Fitting a minibinder to a DUF1330 domain-containing protein

How does a small helical protein grip a surface crowded with both positive and negative charges? This site, on a DUF1330 domain-containing protein from a Gammaproteobacteria bacterium, mixes glutamate, lysine and arginine with small helical residues and a few nonpolar side chains on a neighboring strand. Covering charged groups displaces water, a cost that new contacts must repay.

Target sequence: MSILLVAIMQVKDGEKLAEYRKVVGPMVRARGGELVVKAKKQEDLKGISDDGDLLIFRFADEATFRSWWDSPEYAELIPLRDAGSSGVFTLYTE

Starting binder, 87 residues: SEELRRKLQEELEEAERLLEEYNKKVGGNYAAVFDAAEDLKFEIQRKHPPRSEEERRIKDEAYEEYPRIVDRLLKEIKEERRRREAQ

Predicted complex (target, then binder):
């Protein structure tokens, strides 16, 4: 079962967020993850959603996702992520 | 195959030119240039969905070259910042 990581992120410090994404992109790709959507919110058609950039990553399965998400290498980047951005990360099963 | 490789090469060269022009426009703004580079990468990827394993490999090779182009530009932005601070 494929796993989708859905992120809605607001920028707090653009350069720090860019530095974070620059390191995380290759890290995710090395584990077989793929960025499949990068988008900006246009408008709410029904209901209210958070503003921010939408990113969706796909992983082959949860074990693959967890090999990255729970890694000590990724944990070291969390302070940079949180200094550069706020938002929510949500996991979905396809 | 060779046609796809040539098209991707042309798109990478054009992307580099566009990012260099944008860098001048935004005055060496690291975050803005990186975000624009990521948007452009995604656009290139969507233009050429692979129709075969050969095409997938060709696209994967281009994916490796693009980050090197972007890294070079971002490094130049930081170097120019250091030069201005040293004046």
């Amino acid at each position: 079962m494929s796993i989708l990581l859905v992120a809605i992120m607001q920028v707090k410090d653009g350069e720090k967020l860019a530095e974070y994404r620059k390191v995380v992109g290759p890290m995710v790709r090395a584990r077989g993850g793929e960025l499949v959507v990068k988008a900006k919110k246009q408008e709410d058609l029904k209901g209210i959603s958070d503003d921010g950039d939408l990113l969706i990553f796909r992983f082959a399965d949860e074990a693959t996702f967890r090999s990255w998400w729970d890694s000590p290498e990724y944990a070291e980047l969390i302070p940079l992520r949180d200094a550069g951005s706020s938002g929510v990360f949500t996991l979905y099963t396809e | 195959s060779e046609e796809l490789r040539r098209k991707l090469q042309e798109e990478l060269e054009e992307a580099e030119r566009l990012l260099e022009e944008y860098n001048k426009k935004v005055g060496g703004n690291y975050a803005a240039v990186f975000d624009a580079a990521e948007d452009l990468k995604f656009e290139i990827q969507r233009k050429h969905p692979p129709r075969s394993e050969e095409e997938r490999r060709i696209k994967d090779e281009a994916y490796e070259e693009y980050p090197r182009i972007v890294d070079r530009l971002l490094k130049e932005i930081k170097e120019e910042r250091r030069r201005r601070e040293a004046q």

Initially, the binder's second helix lays Y30, A31 and F34 against the target's helical stretch from G14 to K22, while binder D35, D39 and F42 meet the strand from L35 to K38. The binder's third helix adds salt bridges through D71, K78 and R81.

All structures and effects on binding here are computed, not measured. Each candidate is made from the baseline, the best design so far, and compared with it. Mutations are always in the binder.

1. Q: Is binding to the target preserved in the A31E variant? A: No, predicted binding is reduced. The alanine rests against target G14, where the absence of a side chain allows a close approach. Glutamate brings extra length and a negative charge, but the complex cannot be modelled reliably, so the cause is uncertain. The starting design remains the baseline.

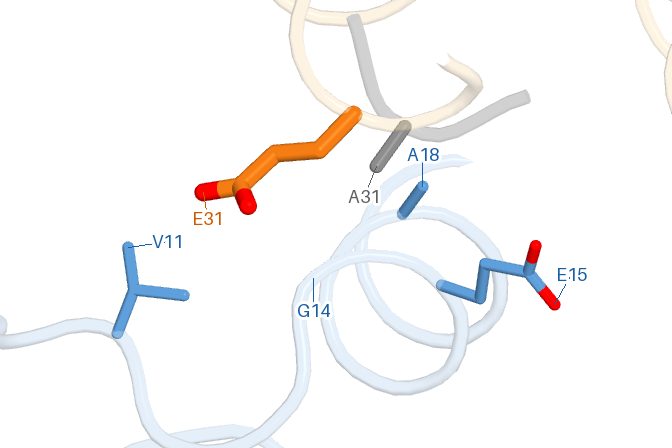
Binder mutation A31E, with the old side chain in gray, the new one in orange, and target V11, G14, E15 and A18 in blue. Dashes in these pictures mark polar contacts in a single prediction; the text counts only contacts that most of the models share.

2. Q: Does D39E+D71E+K78R weaken the interaction between binder and target? A: Yes, it is predicted to weaken it. In the baseline, binder D39 pairs with target K38, binder D71 with target K22, and binder K78 with target E15 and E19. Every charge is retained, yet no dependable bound arrangement emerges. Side-chain length and shape may matter to these salt bridges, though no single mutation can be blamed.

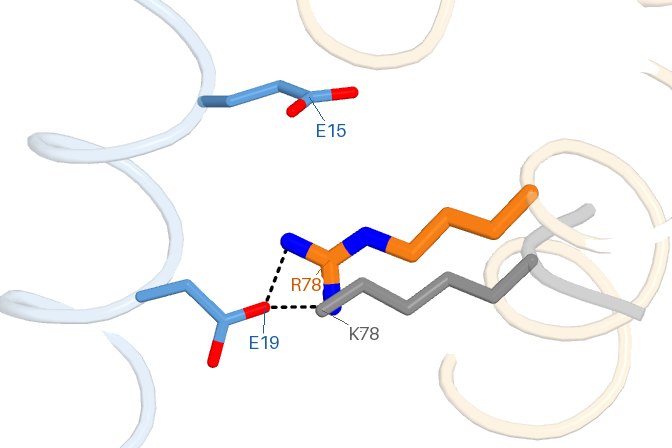
Binder K78R with target E15 and E19.

3. Q: Does P67D make the binder–target association less stable? A: No, the modelled association becomes far more stable. The proline, in the third helix, has no lasting contact with the target, whereas aspartate forms a salt bridge with target R29. That arginine lies near the binder's positive K41, so a negative partner plausibly helps. Removing proline may also steady the helix. This candidate becomes the baseline.

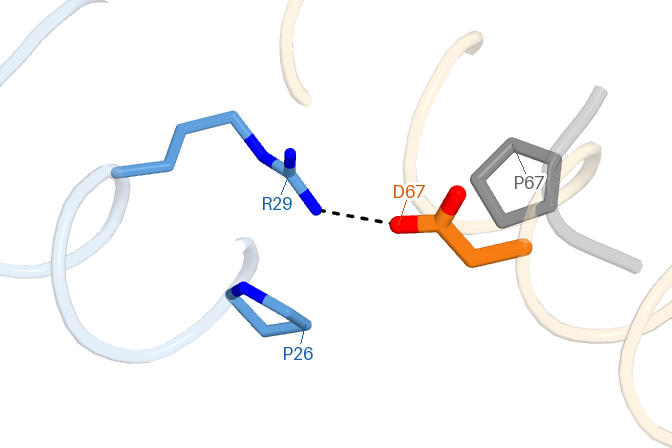
Binder P67D with target P26 and R29.

4. Q: Does binding hold up with R81K? A: No, it is expected to fall. Arginine forms a salt bridge with target E15, which lysine only grazes, and binder L74 also loses its packing against target K22. Arginine's longer reach and broader charged tip probably suit the gap at this end of the third helix.

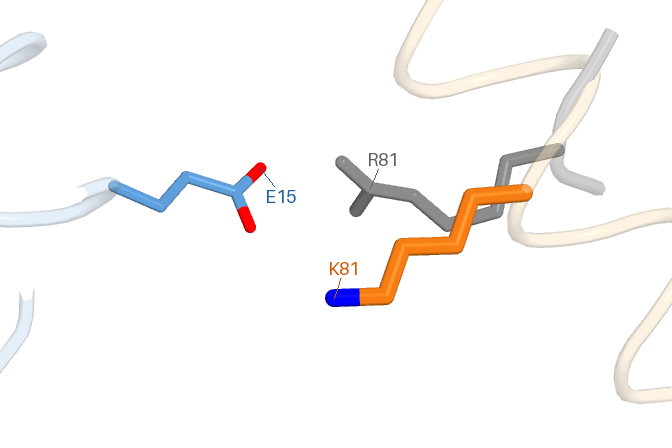
Binder R81K with target E15.

5. Q: Does Q45Y+D60E+D71Y loosen the interaction? A: Yes, the predicted interaction is much weaker. Beforehand, binder Q45 hydrogen-bonds to the backbone of target L35, binder D60 brushes target R29, and binder D71 pairs with target K22. The candidate cannot be placed on the target with confidence. Swapping polar partners for bulky rings is a possible cause, but the individual effects are unresolved.

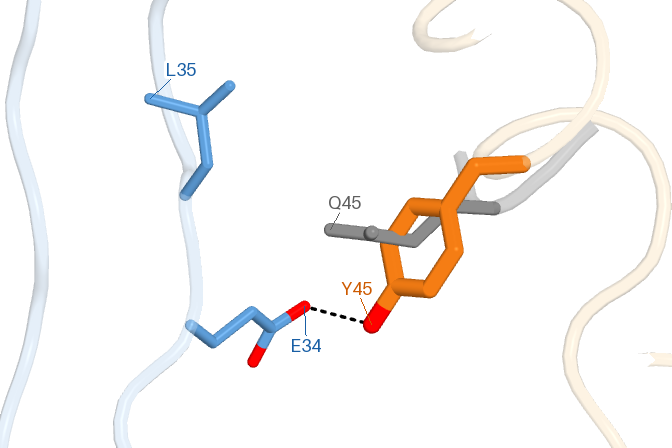
Binder Q45Y with target E34 and L35.

6. Q: Does F34Y destabilize the association? A: Yes, the complex is computed to be less stable. Both rings lie against target A18, R21 and K22, although binder L74 slips off target K22 in the variant. The added hydroxyl may be a poor match for a surface formed by alanine and the hydrocarbon stems of charged side chains.

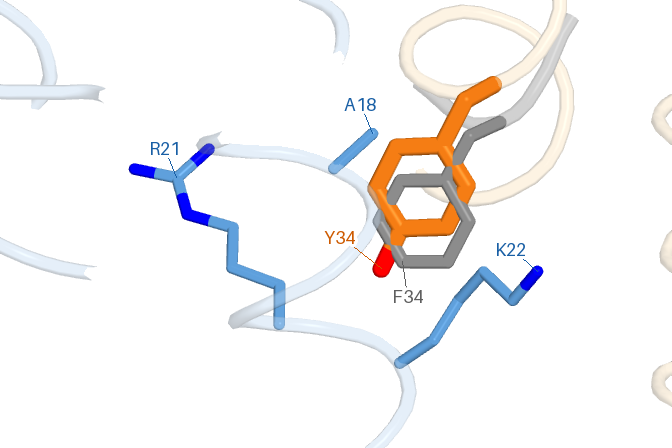
Binder F34Y with target A18, R21 and K22.

7. Q: Is binding preserved in the L12V+F34Y+E64D variant? A: No, modelled binding is reduced. Binder position 12, in the first helix, stays out of the interface. The tyrosine keeps the ring's packing and hydrogen-bonds to the backbone of target K22, while binder D64 gains a salt bridge with target R29. These added contacts do not explain the decline, which does agree with the result for F34Y alone.

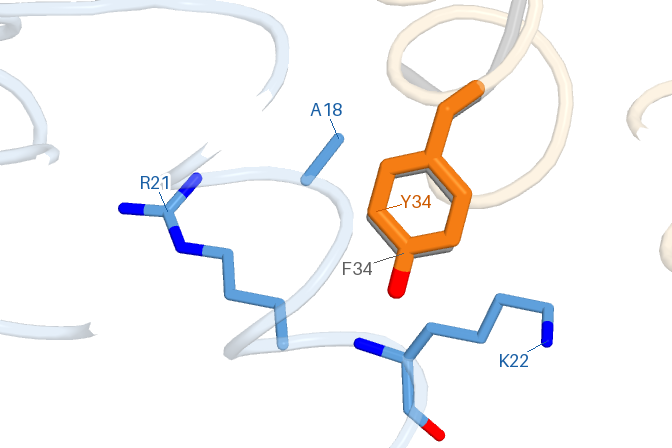
The F34Y mutation of this candidate beside target A18, R21 and K22.

8. Q: Does Y30F+R56A+R81H weaken the interaction? A: Yes, severely, according to the prediction, and no trustworthy complex results. In the baseline, binder Y30 lies across target E15, A18 and E19, binder R81 pairs with target E15, and binder R56 has no regular target partner. Histidine is shorter than arginine and mostly uncharged, so it probably serves that glutamate poorly, though the other mutations may contribute.

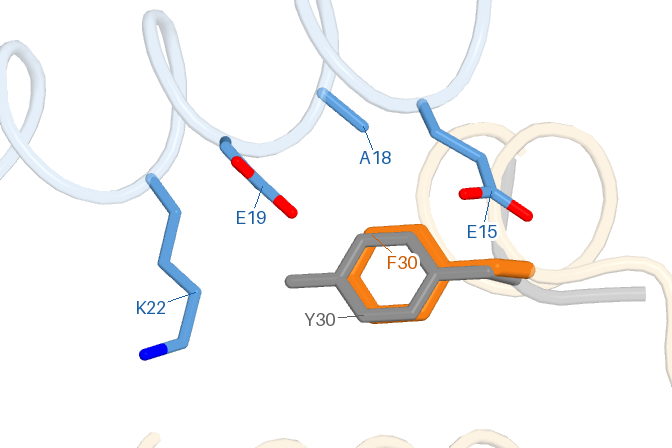
Binder Y30F with target E15, A18, E19 and K22.

9. Q: Does A31Y make the association less stable? A: No, predicted stability is about the same. Tyrosine keeps the contact with target G14, extends to target V11 and L17, and hydrogen-bonds to target R21. Binder D35 gains salt bridges with target R21 and K40 but approaches the target's negative D53. Meanwhile, binder Y30 and K78 let go of target E19, and binder L74 leaves target K22. Gains and losses appear to cancel, and the baseline is unchanged.

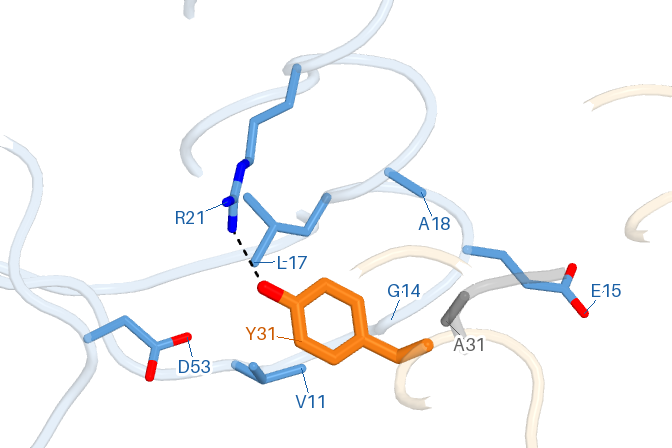
Binder A31Y with target V11, G14, L17, R21 and D53.

10. Q: Is binding maintained with Y30R+F34E+E38W? A: No, computed binding drops steeply. The aromatic rings covering the helix around target A18 both give way to charged side chains, and a bulky tryptophan replaces a glutamate that only skims target K38. Lost aromatic packing is a likely cause, but the resulting complex is too uncertain to show it.

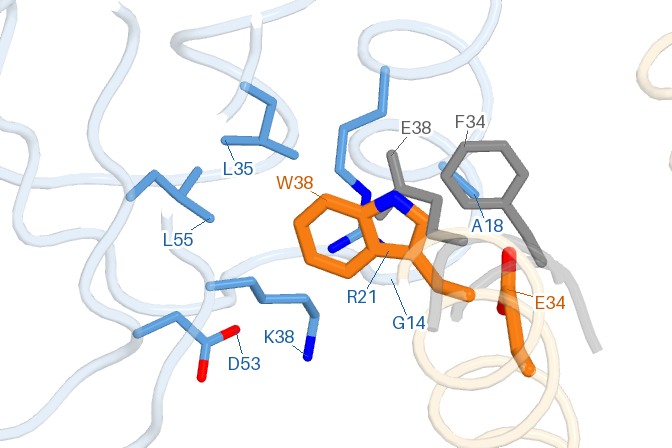
Binder E38W and F34E with target A18, R21, L35 and K38.

11. Q: Does D35E+K78N+R81S weaken the binder's hold on the target? A: Yes, the modelled hold is far weaker. Binder E35 keeps the salt bridge with target K38 and adds one with target R21. However, the short, neutral N78 and S81 give up the binder's salt bridges to target E15 and E19, and binder L74 loses touch with target K22. This suggests that the acidic patch needs long, positive partners.

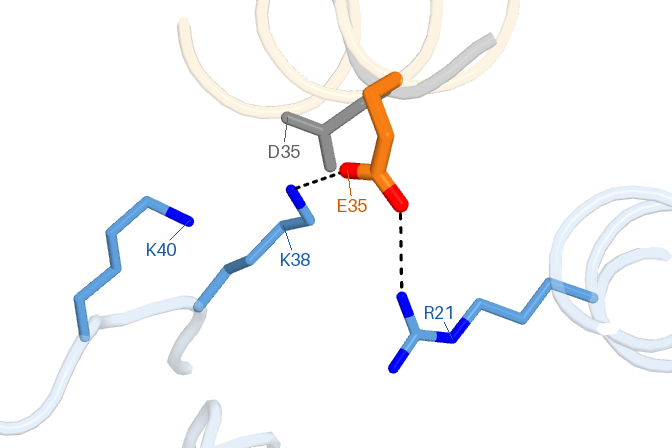
Binder D35E with target R21, K38 and K40.

12. Q: Is the association less stable with F34W? A: Yes, it is predicted to be less stable. Tryptophan covers target A18, R21 and K22, as phenylalanine does. Binder D35 gains a salt bridge with target K40, but binder L74 again parts from target K22. Taken with F34Y, this suggests that a side chain larger or more polar than phenylalanine fits less well here.

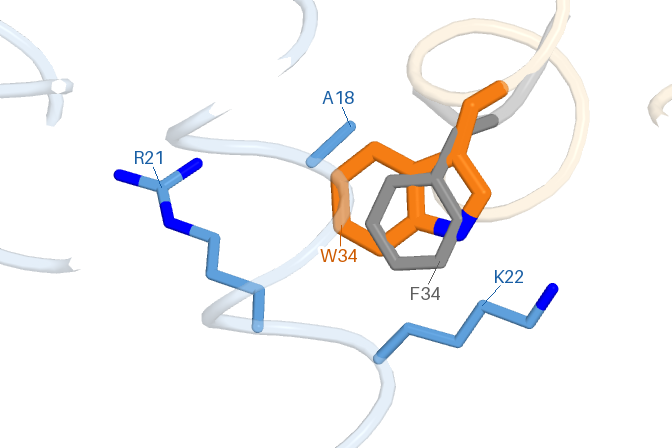
Binder F34W with target A18, R21 and K22.

13. Q: Is binding preserved in the D35N variant? A: It is predicted to be preserved and improved. Aspartate forms a salt bridge with target K38, whereas neutral asparagine hardly reaches it, so the contacts do not explain the gain. The starting design has this aspartate near target D53, which makes relief of repulsion a tentative possibility. D35N joins P67D in the baseline.

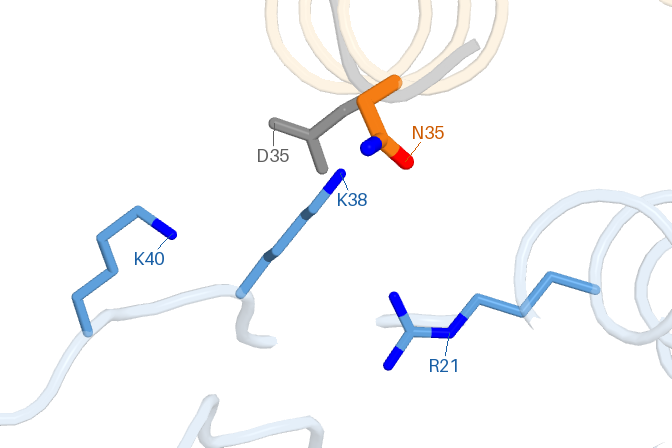
Binder D35N with target R21, K38 and K40.

14. Q: Does A31I weaken the interaction? A: Yes, the computed interaction weakens greatly. Alanine sits against target G14, while the isoleucine variant has no convincing placement on the target. Size alone is an unlikely explanation, since tyrosine is tolerated on the previous baseline. Isoleucine branches close to the backbone and may be less able to turn its bulk aside.

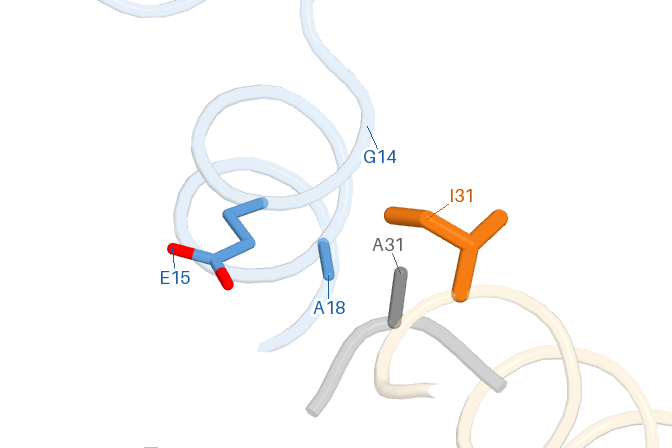
Binder A31I with target G14, E15 and A18.

15. Q: Does Q9E+F42V+K59M make the association less stable? A: No, predicted stability rises. Binder positions 9 and 59 have no persistent target contact before or after. Phenylalanine at binder position 42 spans target L35 through K38, while valine touches only L35. Binder E38 now nestles against target L35 and pairs with target R21, and binder N35 gains a backbone hydrogen bond with target K38. The smaller residue may let the second helix settle, although its effect is not isolated. All three mutations enter the baseline.

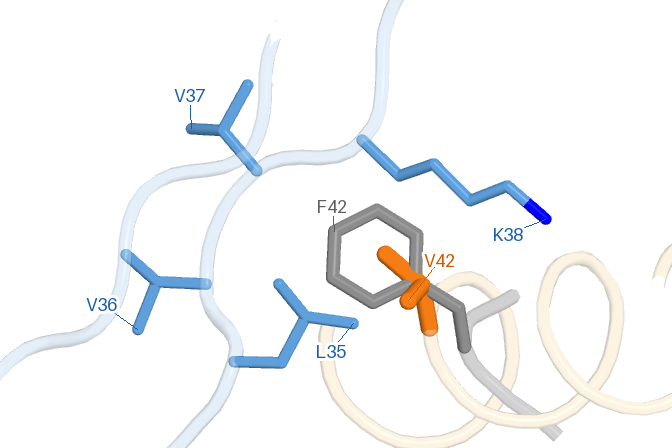
Binder F42V with target L35, V36, V37 and K38.

16. Q: Is binding preserved when A31E is made on this baseline? A: Yes, modelled binding is essentially preserved. Glutamate rests on target G14 as alanine does, while binder Q45 loses its packing against target E34. The same mutation harms the starting design, so its cost seems to depend on the rest of the binder. The baseline keeps alanine.

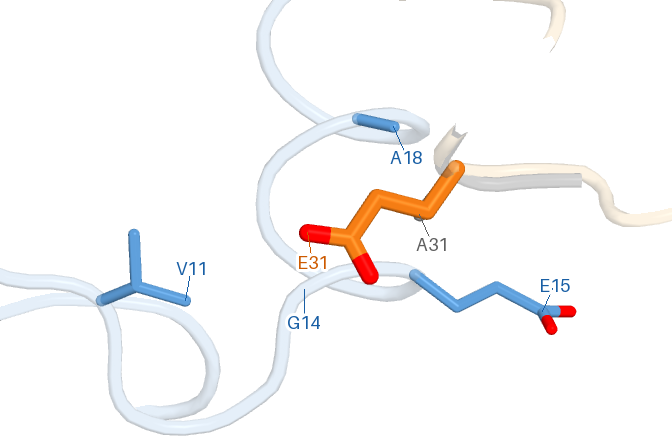
Binder A31E with target V11, G14, E15 and A18.

17. Q: Does K41W weaken the interaction? A: No, the interaction is expected to tighten. Lysine holds a positive charge near target R29, whereas tryptophan is neutral and makes only glancing contact. Target R29 trades its salt bridge with binder D67 for one with binder D60 and a hydrogen bond with binder Q45. Binder Y63 also gains a hydrogen bond to the backbone of target G25. The benefit probably owes more to lost repulsion and this rearrangement than to tryptophan packing. K41W is carried forward.

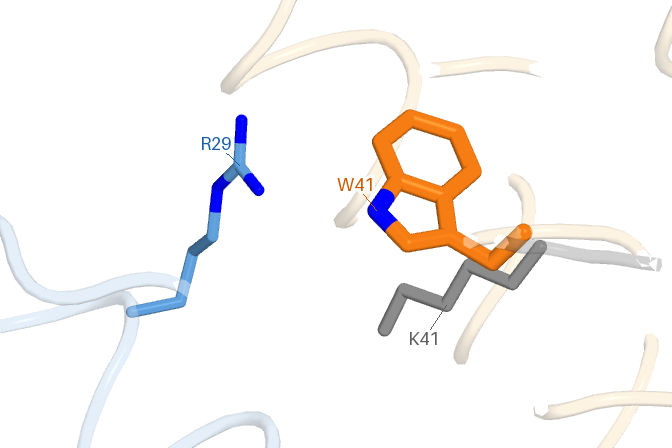
Binder K41W with target R29.

18. Q: Does the reversal N35D destabilize the association? A: No, computed stability hardly changes. Aspartate keeps the backbone hydrogen bond with target K38 and restores the salt bridge to it. That pairing may only just repay the cost of drawing a charge out of water. Asparagine stays in the baseline, although its earlier advantage is not evident here.

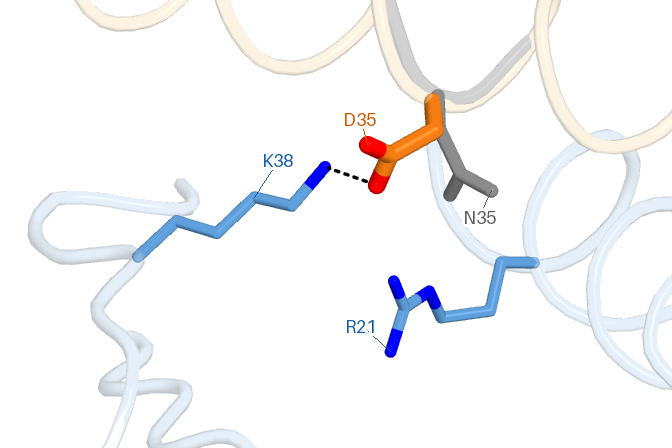
Binder N35D with target R21 and K38.

19. Q: Is binding preserved in the Y63R variant? A: No, predicted binding is greatly reduced. Tyrosine lies over target G25, P26 and R29 and hydrogen-bonds to the glycine's backbone. Arginine retains only the contact with target R29, setting like charges together. That target residue loses binder Q45 and D60 and pairs instead with binder D67, which leaves target K22. Repulsion and lost ring packing probably both contribute, and the baseline keeps tyrosine.

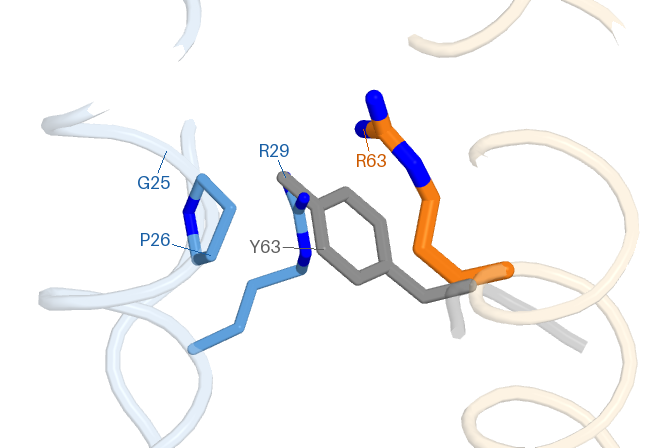
Binder Y63R with target G25, P26 and R29.

The best design overall is candidate 17, carrying Q9E+D35N+K41W+F42V+K59M+P67D. It is predicted to bind far better than the starting design, and its interface is modelled with confidence.

Final sequence: SEELRRKLEEELEEAERLLEEYNKKVGGNYAAVFNAAEDLWVEIQRKHPPRSEEERRIMDEAYEEYDRIVDRLLKEIKEERRRREAQ

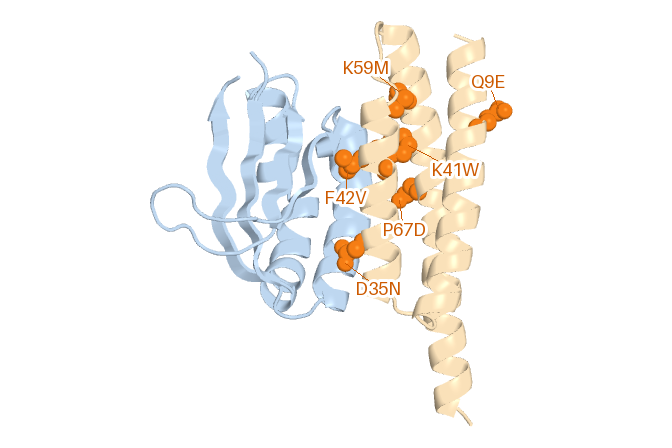
The whole final complex, with the target in pale blue, the binder in pale orange, and side chains that differ from the start as orange spheres.

What does this target want from a binder? Over its helical surface, the predictions favor aromatic rings: binder Y30 and F34 around target A18, and binder Y63 over target G25 and P26. Phenylalanine does better than tyrosine or tryptophan at binder position 34, and nothing tried improves on alanine at position 31, opposite target G14.

Around those rings, the predictions favor complementary charges. The long, positive K78 and R81 of the binder meet target E15 and E19, while binder D67 and D71 meet target K22. Target R29 is best served by acidic and neutral neighbors, here binder D60, Q45 and W41. Along the strand, binder E38 and D39 pair with target K38, and a modest valine at binder position 42 suffices against target L35 in the combination tried. Binder position 35 accepts asparagine or aspartate in the final setting.

The predictions argue against positive charge beside target R29, isoleucine opposite target G14, charged replacements for the interface rings, and shorter partners for target E15 and E19. They also discourage assuming that a swap is harmless because it keeps a charge, or helpful because it adds a salt bridge.